The target is glutaredoxin: MSIQQRIQEQISSDRIVLYMKGNKTFPMCGFSAQVVNLFKQLDLDYKDYNILEDFELREGIKAFSDWPTIPQLYVAGEFIGGCDIIMDMHQSGELEDKLSSMS

The starting binder is a nanobody, numbered sequentially along its chain: EVQVVESGGGLVQPGGSLRLSCAASGFSSSVRVIMVGWYRQAPGNQHERVAIIYPNGLTRYPDSVKGRFTISRDNAKNTGYLQMNSLKSEDTAVYYCATDLVSSDDDPERYWGQGTQVTVSS

Backbone model:
């Protein structure tokens, strides 16, 4: 199975998926930690993938989204953005709307 | 050495327009400019982000400037632009450009310009 197929299956298997450095218990960079802390404040249930454990995933996710930074958020199979976009959408309330959407 | 340089500020009458430029340089071709943002600070106020453009072309603006300001970028020149139309006295501020650069480590690093003054006054 190609890395692109694996990523597609991952983002299809859970509604909210975060690719990050470390895991939700032990984030390993400041950007990943900021997202994890926000999601904890929101009491959000999500699936995390630690790209530090998997070089193929680390490079593959950046190619998949055409986005060169970690973390990366996916909601309902759609790429949302990295740390800065997530924080912007939270400040505007758009993130909470997206996360609660039934569609 | 990474440098971020703003230009295009000045004095303009209410209702007028200005175009700011933000040029990033001093890094190898393997480094990508992934974000360009414009921030402003008036005396006595905290800074406010007024525009941001991401690698995928997504842009965001606060309500205070939405519809009047447009951010764009020229990736070949590593340059961002802020078109400011229908300027108001409350737009008077020092405008700062921020750029995020990324190399092989997939973490961005932010660099700031020194600022350019925009004054909207009759």
């Amino acid at each position: 199975m190609s890395i692109q197929q694996r990523i597609q299956e991952q983002i299809s298997s859970d509604r909210i998926v975060l690719y990050m450095k470390g895991n939700k218990t032990f984030p390993m960079c400041g950007f990943s930690a900021q997202v994890v802390n926000l999601f904890k404040q929101l009491d959000l249930d999500y699936k995390d993938y630690n790209i530090l454990e998997d070089f193929e995933l680390r490079e593959g996710i950046k190619a998949f989204s055409d986005w060169p930074t970690i973390p990366q958020l996916y909601v309902a199979g759609e790429f949302i953005g990295g740390c800065d976009i997530i924080m912007d959408m939270h400040q505007s309330g758009e993130l909470e709307d997206k996360l609660s959407s039934m569609s | 050495e990474v440098q971020v340089v703003e230009s295009g500020g000045g004095l303009v009458q209410p209702g007028g327009s200005l175009r700011l430029s933000c040029a990033a340089s001093g890094f190898s071709s393997s480094v990508r400019v992934i974000m360009v943002g414009w921030y402003r600070q008036a005396p006595g106020n905290q800074h406010e982000r007024v525009a941001i453009i991401y690698p995928n072309g997504l842009t965001r603006y606060p309500d205070s400037v939405k519809g009047r300001f447009t951010i764009s970028r020229d990736n070949a020149k590593n340059t961002g632009y802020l078109q400011m139309n229908s300027l108001k006295s409350e737009d008077t501020a020092v405008y700062y450009c921020a750029t995020d650069l990324v190399s092989s480590d997939d973490d961005p690093e932010r660099y700031w310009g020194q600022g350019t003054q925009v004054t909207v006054s009759s």

All structures and binding outcomes here come from computed predictions, and none is measured.

In the D107E variant, predicted recognition of the target improves over the starting design. In CDR3, Asp107 forms a salt bridge with target Lys21 and rests against Phe31. Glutamate keeps both interactions, and its extra methylene probably helps by letting it also lie against Lys21 and Cys29. The change is carried forward.

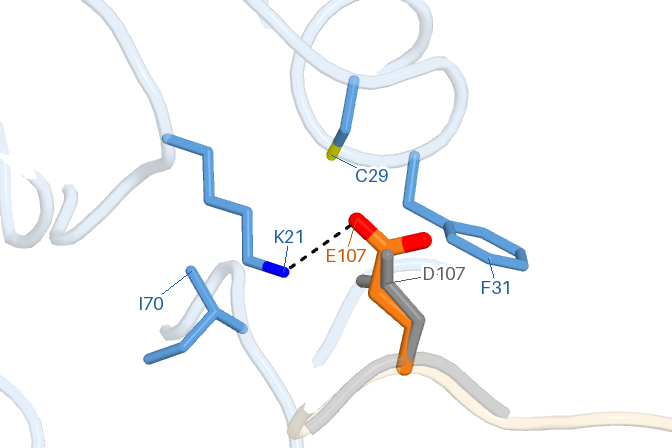
D107E, with the old side chain in gray, the new one in orange, and target Lys21, Cys29, Phe31 and Ile70 in blue. These views use one predicted model apiece and draw its polar contacts as dashes; the description keeps to bonds found in a majority of the models.

Applied to the running best, D100H/V102W is predicted to be detrimental to binding. In CDR3, His100 replaces a like-charge approach to target Asp84 with a hydrogen bond, while Trp102 keeps valine's contact with target Pro68 but loses Thr69. The binder shifts, gaining some contacts but breaking its Arg49 salt bridge to target Asp88. Tryptophan's bulk may be responsible, though the two changes are not separated.

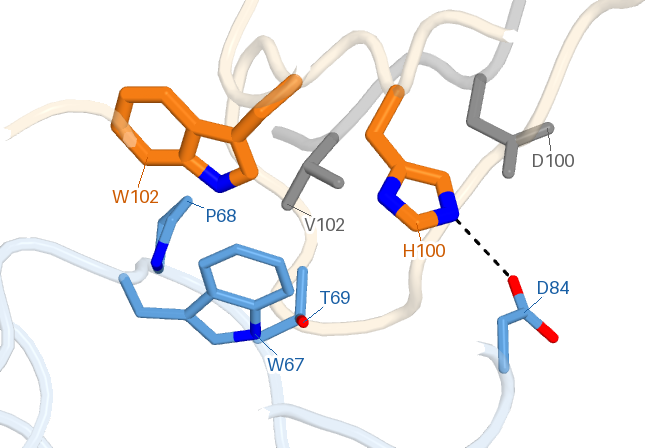
D100H/V102W beside target Trp67, Pro68, Thr69 and Asp84.

With P55W, the complex is expected to form more readily. Pro55 in CDR2 already touches target Trp67. Tryptophan keeps that contact and donates a hydrogen bond to the backbone of target Asp66, which proline cannot do and which plausibly contributes to the gain. Trp55 joins Glu107 in the running best.

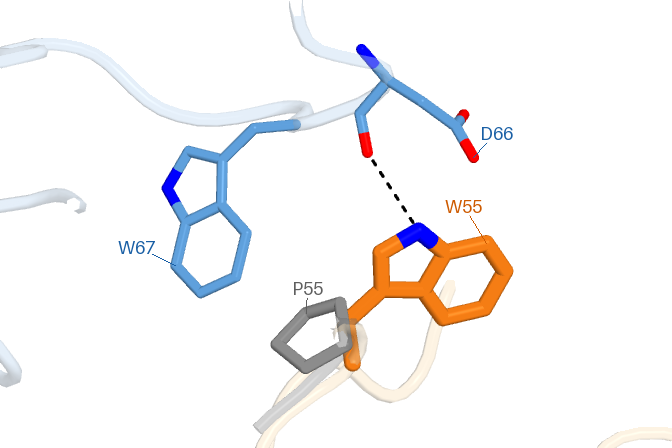
P55W beside target Asp66 and Trp67.

If L58I is introduced, the modelled binder is about as tight a partner as before. Leu58 in CDR2 sits against target Ile85, which isoleucine only grazes. This hydrophobic contact seems to tolerate some loosening, and Leu58 stays.

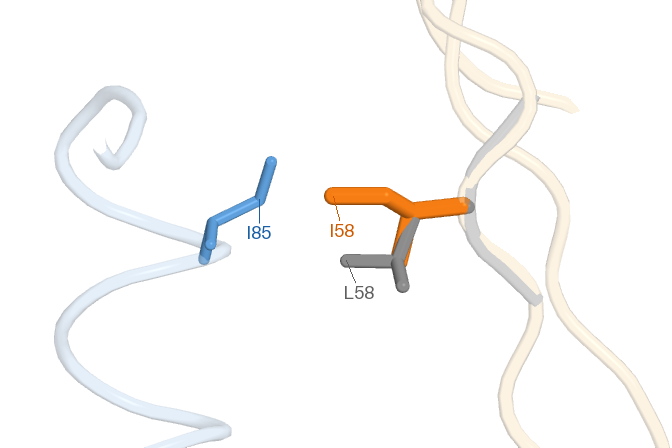
L58I beside target Ile85.

In the D106T variant, predicted recognition is far poorer than in the running best. Asp106 in CDR3 forms salt bridges with target Lys21, Arg58 and Lys62, which apparently outweigh the nearby Glu59. It also nestles against target Thr69 and Ile70, with a main-chain hydrogen bond to the latter. Neutral threonine merely brushes Thr69, and binder Glu107 loses Lys21 too. Binder Ser104 and Asp105 pick up parts of the basic patch, evidently without making up the loss.

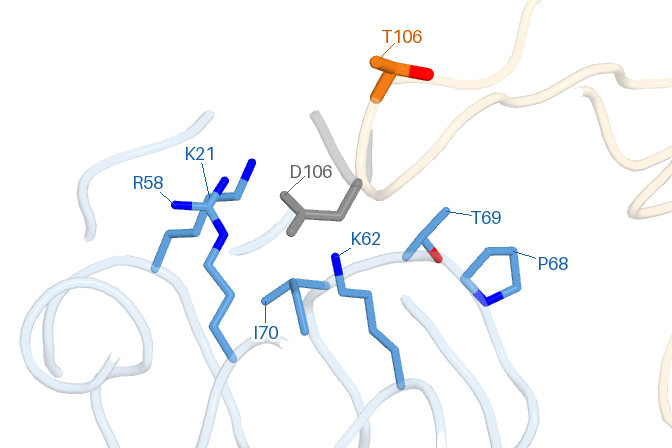
D106T among target Lys21, Arg58, Lys62, Thr69 and Ile70.

R60S is predicted to be roughly neutral for binding. Arg60 in CDR2 pairs with target Glu94, whereas serine hardly reaches Asp88. Binder Trp55 and Pro108 also lose their respective contacts with target Trp67 and Thr69. The salt bridge appears dispensable, but without a gain Arg60 stays.

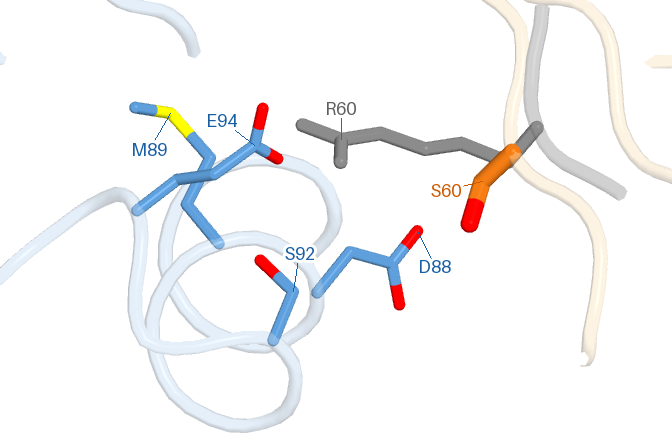
R60S near target Asp88, Met89, Ser92 and Glu94.

With R60L, the complex is expected to form less readily. Leucine trades the bridge to target Glu94 for contact with Asp88, and binder Trp55 comes away from target Trp67. Serine tolerates both losses, so the likelier cost is a hydrophobic group placed against a carboxylate.

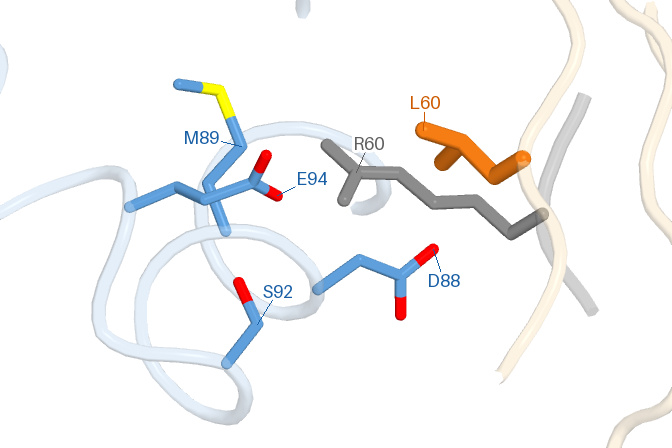
R60L near target Asp88, Met89, Ser92 and Glu94.

If Y54F/W55N is built into CDR2, the modelled binder becomes a looser partner. Phe54 still lies against target Asp84 and Ile85, and both new residues touch target Trp67. However, the hydrogen bonds from Tyr54 to target Asp88 and from Trp55 to the target's Asp66 backbone are gone, and either loss could matter.

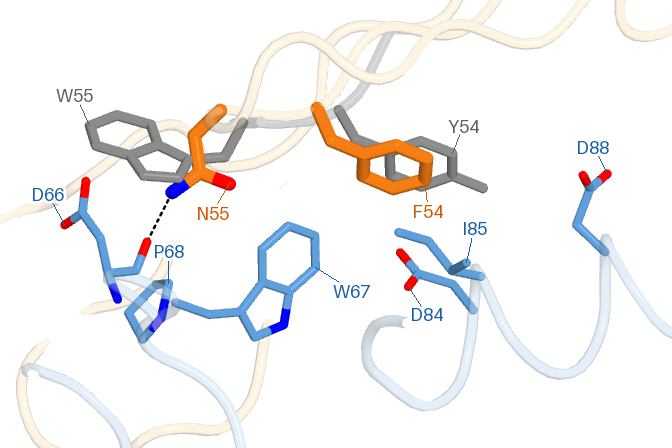
Y54F/W55N beside target Asp66, Trp67, Asp84, Ile85 and Asp88.

In the R60K variant, predicted recognition about equals that of the running best. Lysine preserves the positive charge and the salt bridge to target Glu94, as suits a conservative change. Arg60 is retained.

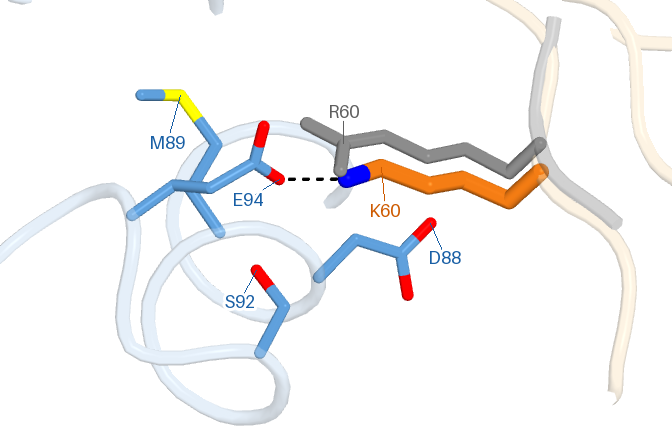
R60K near target Asp88, Met89, Ser92 and Glu94.

Applied alone, Y54F is predicted to harm binding. The ring still meets target Asp84 and Ile85, but without its hydroxyl it cannot hydrogen-bond to Asp88. This suggests that the hydroxyl is useful, and its removal could account for the Y54F/W55N result.

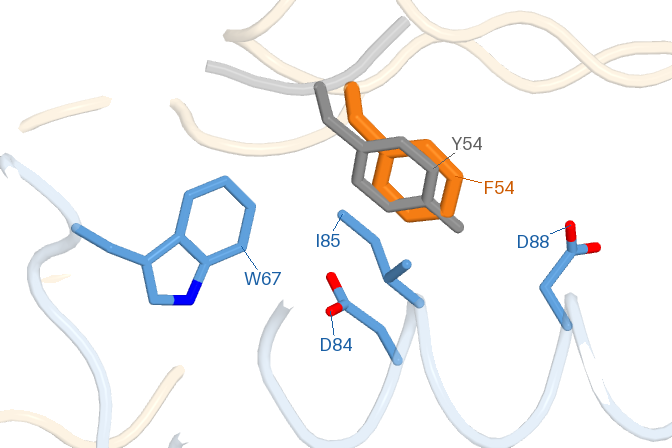
Y54F beside target Trp67, Asp84, Ile85 and Asp88.

With W55H/D106E, the complex is expected to form far less readily. His55 preserves tryptophan's contacts with target Asp66 and Trp67. Glu106 keeps aspartate's charge yet loses its salt bridges and main-chain bond, only skimming target Lys21 and Thr69. Binder Tyr54 also lets go of target Asp84 and Asp88. The contacts suggest that glutamate is too long for this site, although W55H may share the blame.

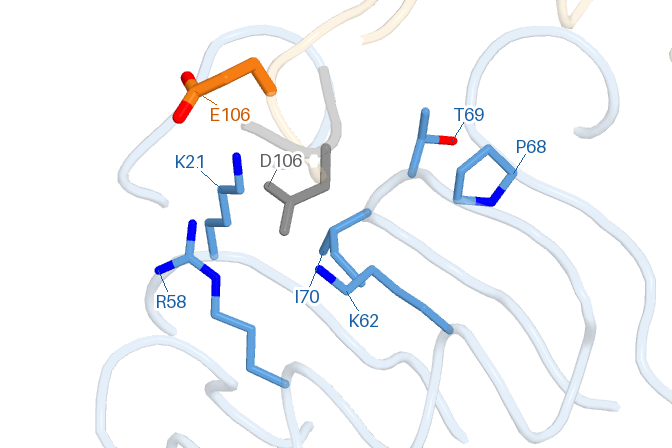
D106E among target Lys21, Arg58, Lys62, Thr69 and Ile70.

If R60T is introduced, the target is predicted to find the binder a looser partner. Like leucine, threonine gives up target Glu94 and presses against Asp88. Since the smaller serine is tolerated, a branched, uncharged side chain against that acid may be the problem.

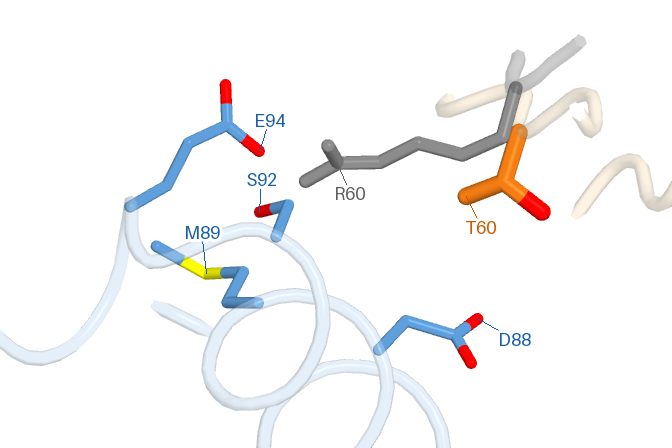
R60T near target Asp88, Met89, Ser92 and Glu94.

In the V102F variant, predicted recognition is far poorer. Val102 fits against target Pro68 and Thr69, but with phenylalanine the binder cannot be placed reliably, so no new contacts explain the result. Limited room for an aromatic ring would fit both this variant and D100H/V102W.

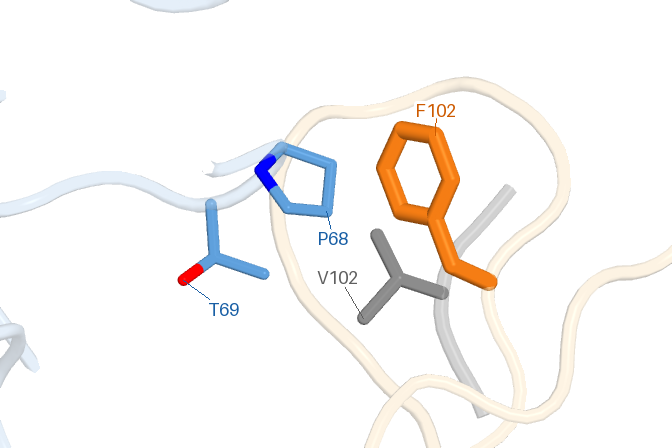
V102F beside target Pro68 and Thr69.

Applied to the running best, W55P/E107L is predicted to be strongly detrimental. Returning to Pro55 undoes an earlier gain and removes the hydrogen bond to target Asp66. Leu107 keeps target Phe31 but loses Cys29 and the Lys21 salt bridge, while binder Asp106 detaches from target Thr69 and Ile70. Losing the charge at 107 may unsettle the loop, though its share of the cost is not isolated.

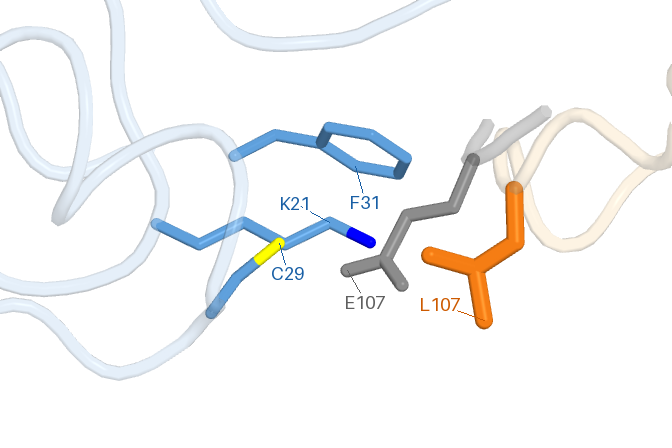
E107L beside target Lys21, Cys29 and Phe31.

With Y54F/E107D, the complex is expected to form less readily. Phe54 lacks the hydrogen bond to target Asp88, and Asp107 keeps its salt bridge but loses the close fit against target Lys21 and Cys29. Each is the poorer residue in its single-change comparison, and a new bridge from binder Arg60 to target Asp88 does not rescue them.

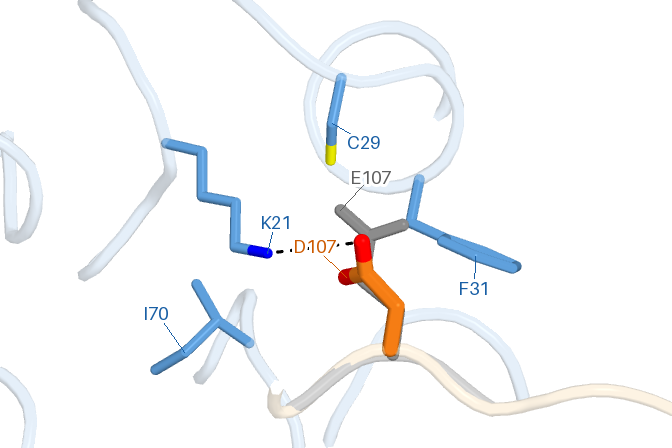
E107D beside target Lys21, Cys29, Phe31 and Ile70.

If R32I/I34L is built into CDR1, the modelled binder becomes a tighter partner. Ile32 gives up arginine's salt bridge to target Asp66 but stays against Pro68. Leu34 reaches target Trp67 as well as the Pro68 that isoleucine touched. Better hydrophobic coverage of this loop plausibly outweighs the lost charge pair, though neither change can be credited alone. Both are carried forward.

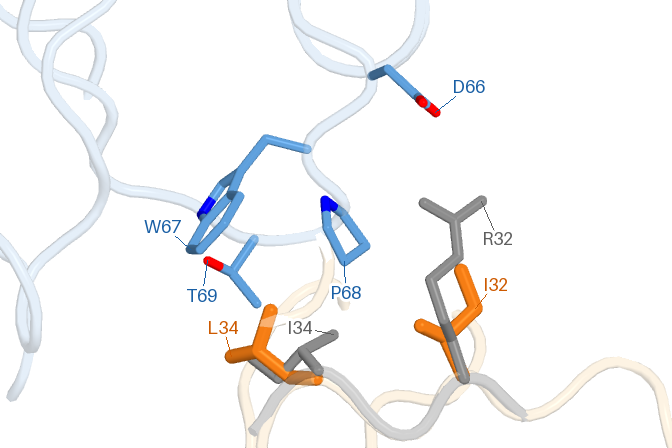
R32I/I34L beside target Asp66, Trp67, Pro68 and Thr69.

In the P108R variant, predicted recognition is far poorer than in the new running best. Pro108 in CDR3 contacts target Phe31 and Thr69. Arginine keeps Phe31 and gains a salt bridge to target Asp84, but leaves Thr69. Binder Val102 also loses target Pro68, and binder Asp105 its backbone hydrogen bond to target Lys21, suggesting that proline's rigidity holds the loop in shape.

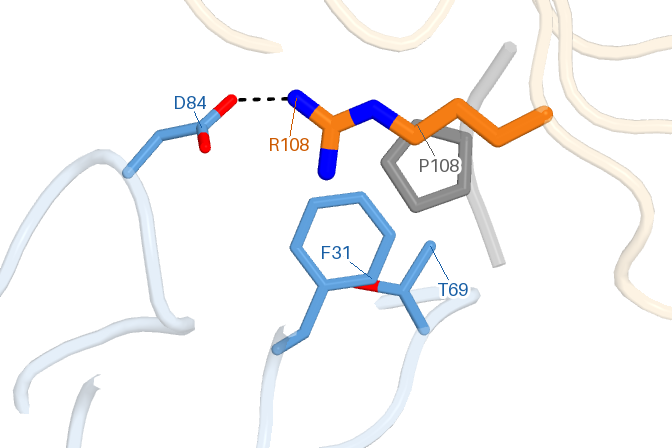
P108R beside target Phe31, Thr69 and Asp84.

W55K/D106Q is predicted to weaken binding. Lys55 keeps the hydrogen bond to target Asp66 and adds a salt bridge there, but leaves Trp67. Uncharged Gln106 retains only a glancing contact with target Thr69, and binder Glu107 loses target Lys21. Binder Asp105 now pairs with target Lys21 and Arg58. That, or Lys55, may explain why the drop is smaller than in the other variants at 106.

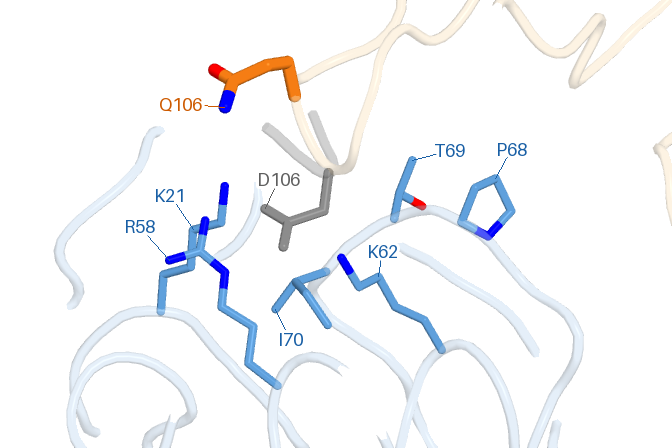
D106Q among target Lys21, Arg58, Lys62, Thr69 and Ile70.

With L34W, the complex is expected to form far less readily. Leu34 lies against target Trp67 and Pro68, whereas the tryptophan variant yields no trustworthy bound arrangement. The indole may be too large, but there are no contacts to confirm this.

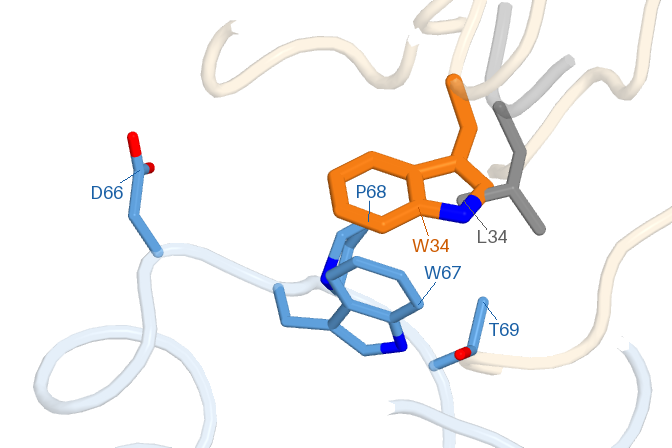
L34W beside target Asp66, Trp67, Pro68 and Thr69.

The best design overall carries R32I/I34L/P55W/D107E and is predicted to bind far better than the start, with moderate confidence in its modelled interface. Its sequence is: EVQVVESGGGLVQPGGSLRLSCAASGFSSSVIVLMVGWYRQAPGNQHERVAIIYWNGLTRYPDSVKGRFTISRDNAKNTGYLQMNSLKSEDTAVYYCATDLVSSDDEPERYWGQGTQVTVSS

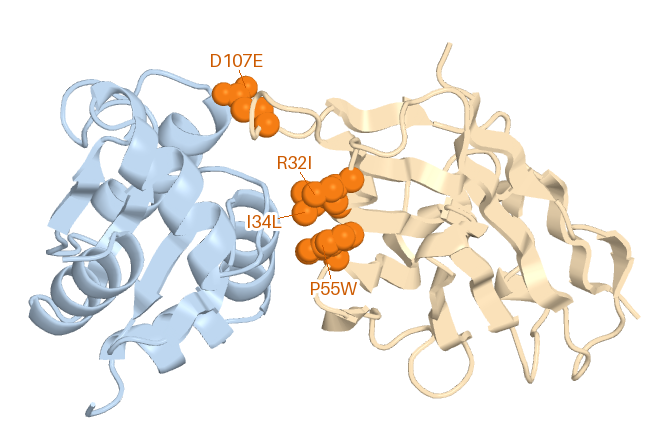
The final complex, with the target in pale blue, the binder in pale orange and the side chains that differ from the start as orange spheres.

Against this target, the predictions favor an acidic CDR3 facing the basic patch of Lys21, Arg58 and Lys62. The binder does best with a short aspartate at 106, a longer glutamate at 107 and proline at 108. Every variant that replaces Asp106 fares worse, even the one that keeps its charge.

Along the target's loop from Asp66 to Thr69, they favor moderately sized aliphatic residues on the binder: Ile32 and Leu34, tested as a pair, and Val102. Binder Trp55 adds an aromatic surface and a hydrogen-bond donor. Facing the target helix that bears Asp84, Ile85 and Asp88, tyrosine is preferred to phenylalanine at binder position 54, although its hydrogen bond to Asp88 is absent from the final model. Binder position 58 accepts leucine or isoleucine, and 60 accepts arginine, lysine or serine.

The predictions argue against aromatic bulk at binder positions 34 and 102, leucine or threonine at 60, and giving up Pro108 for an extra salt bridge.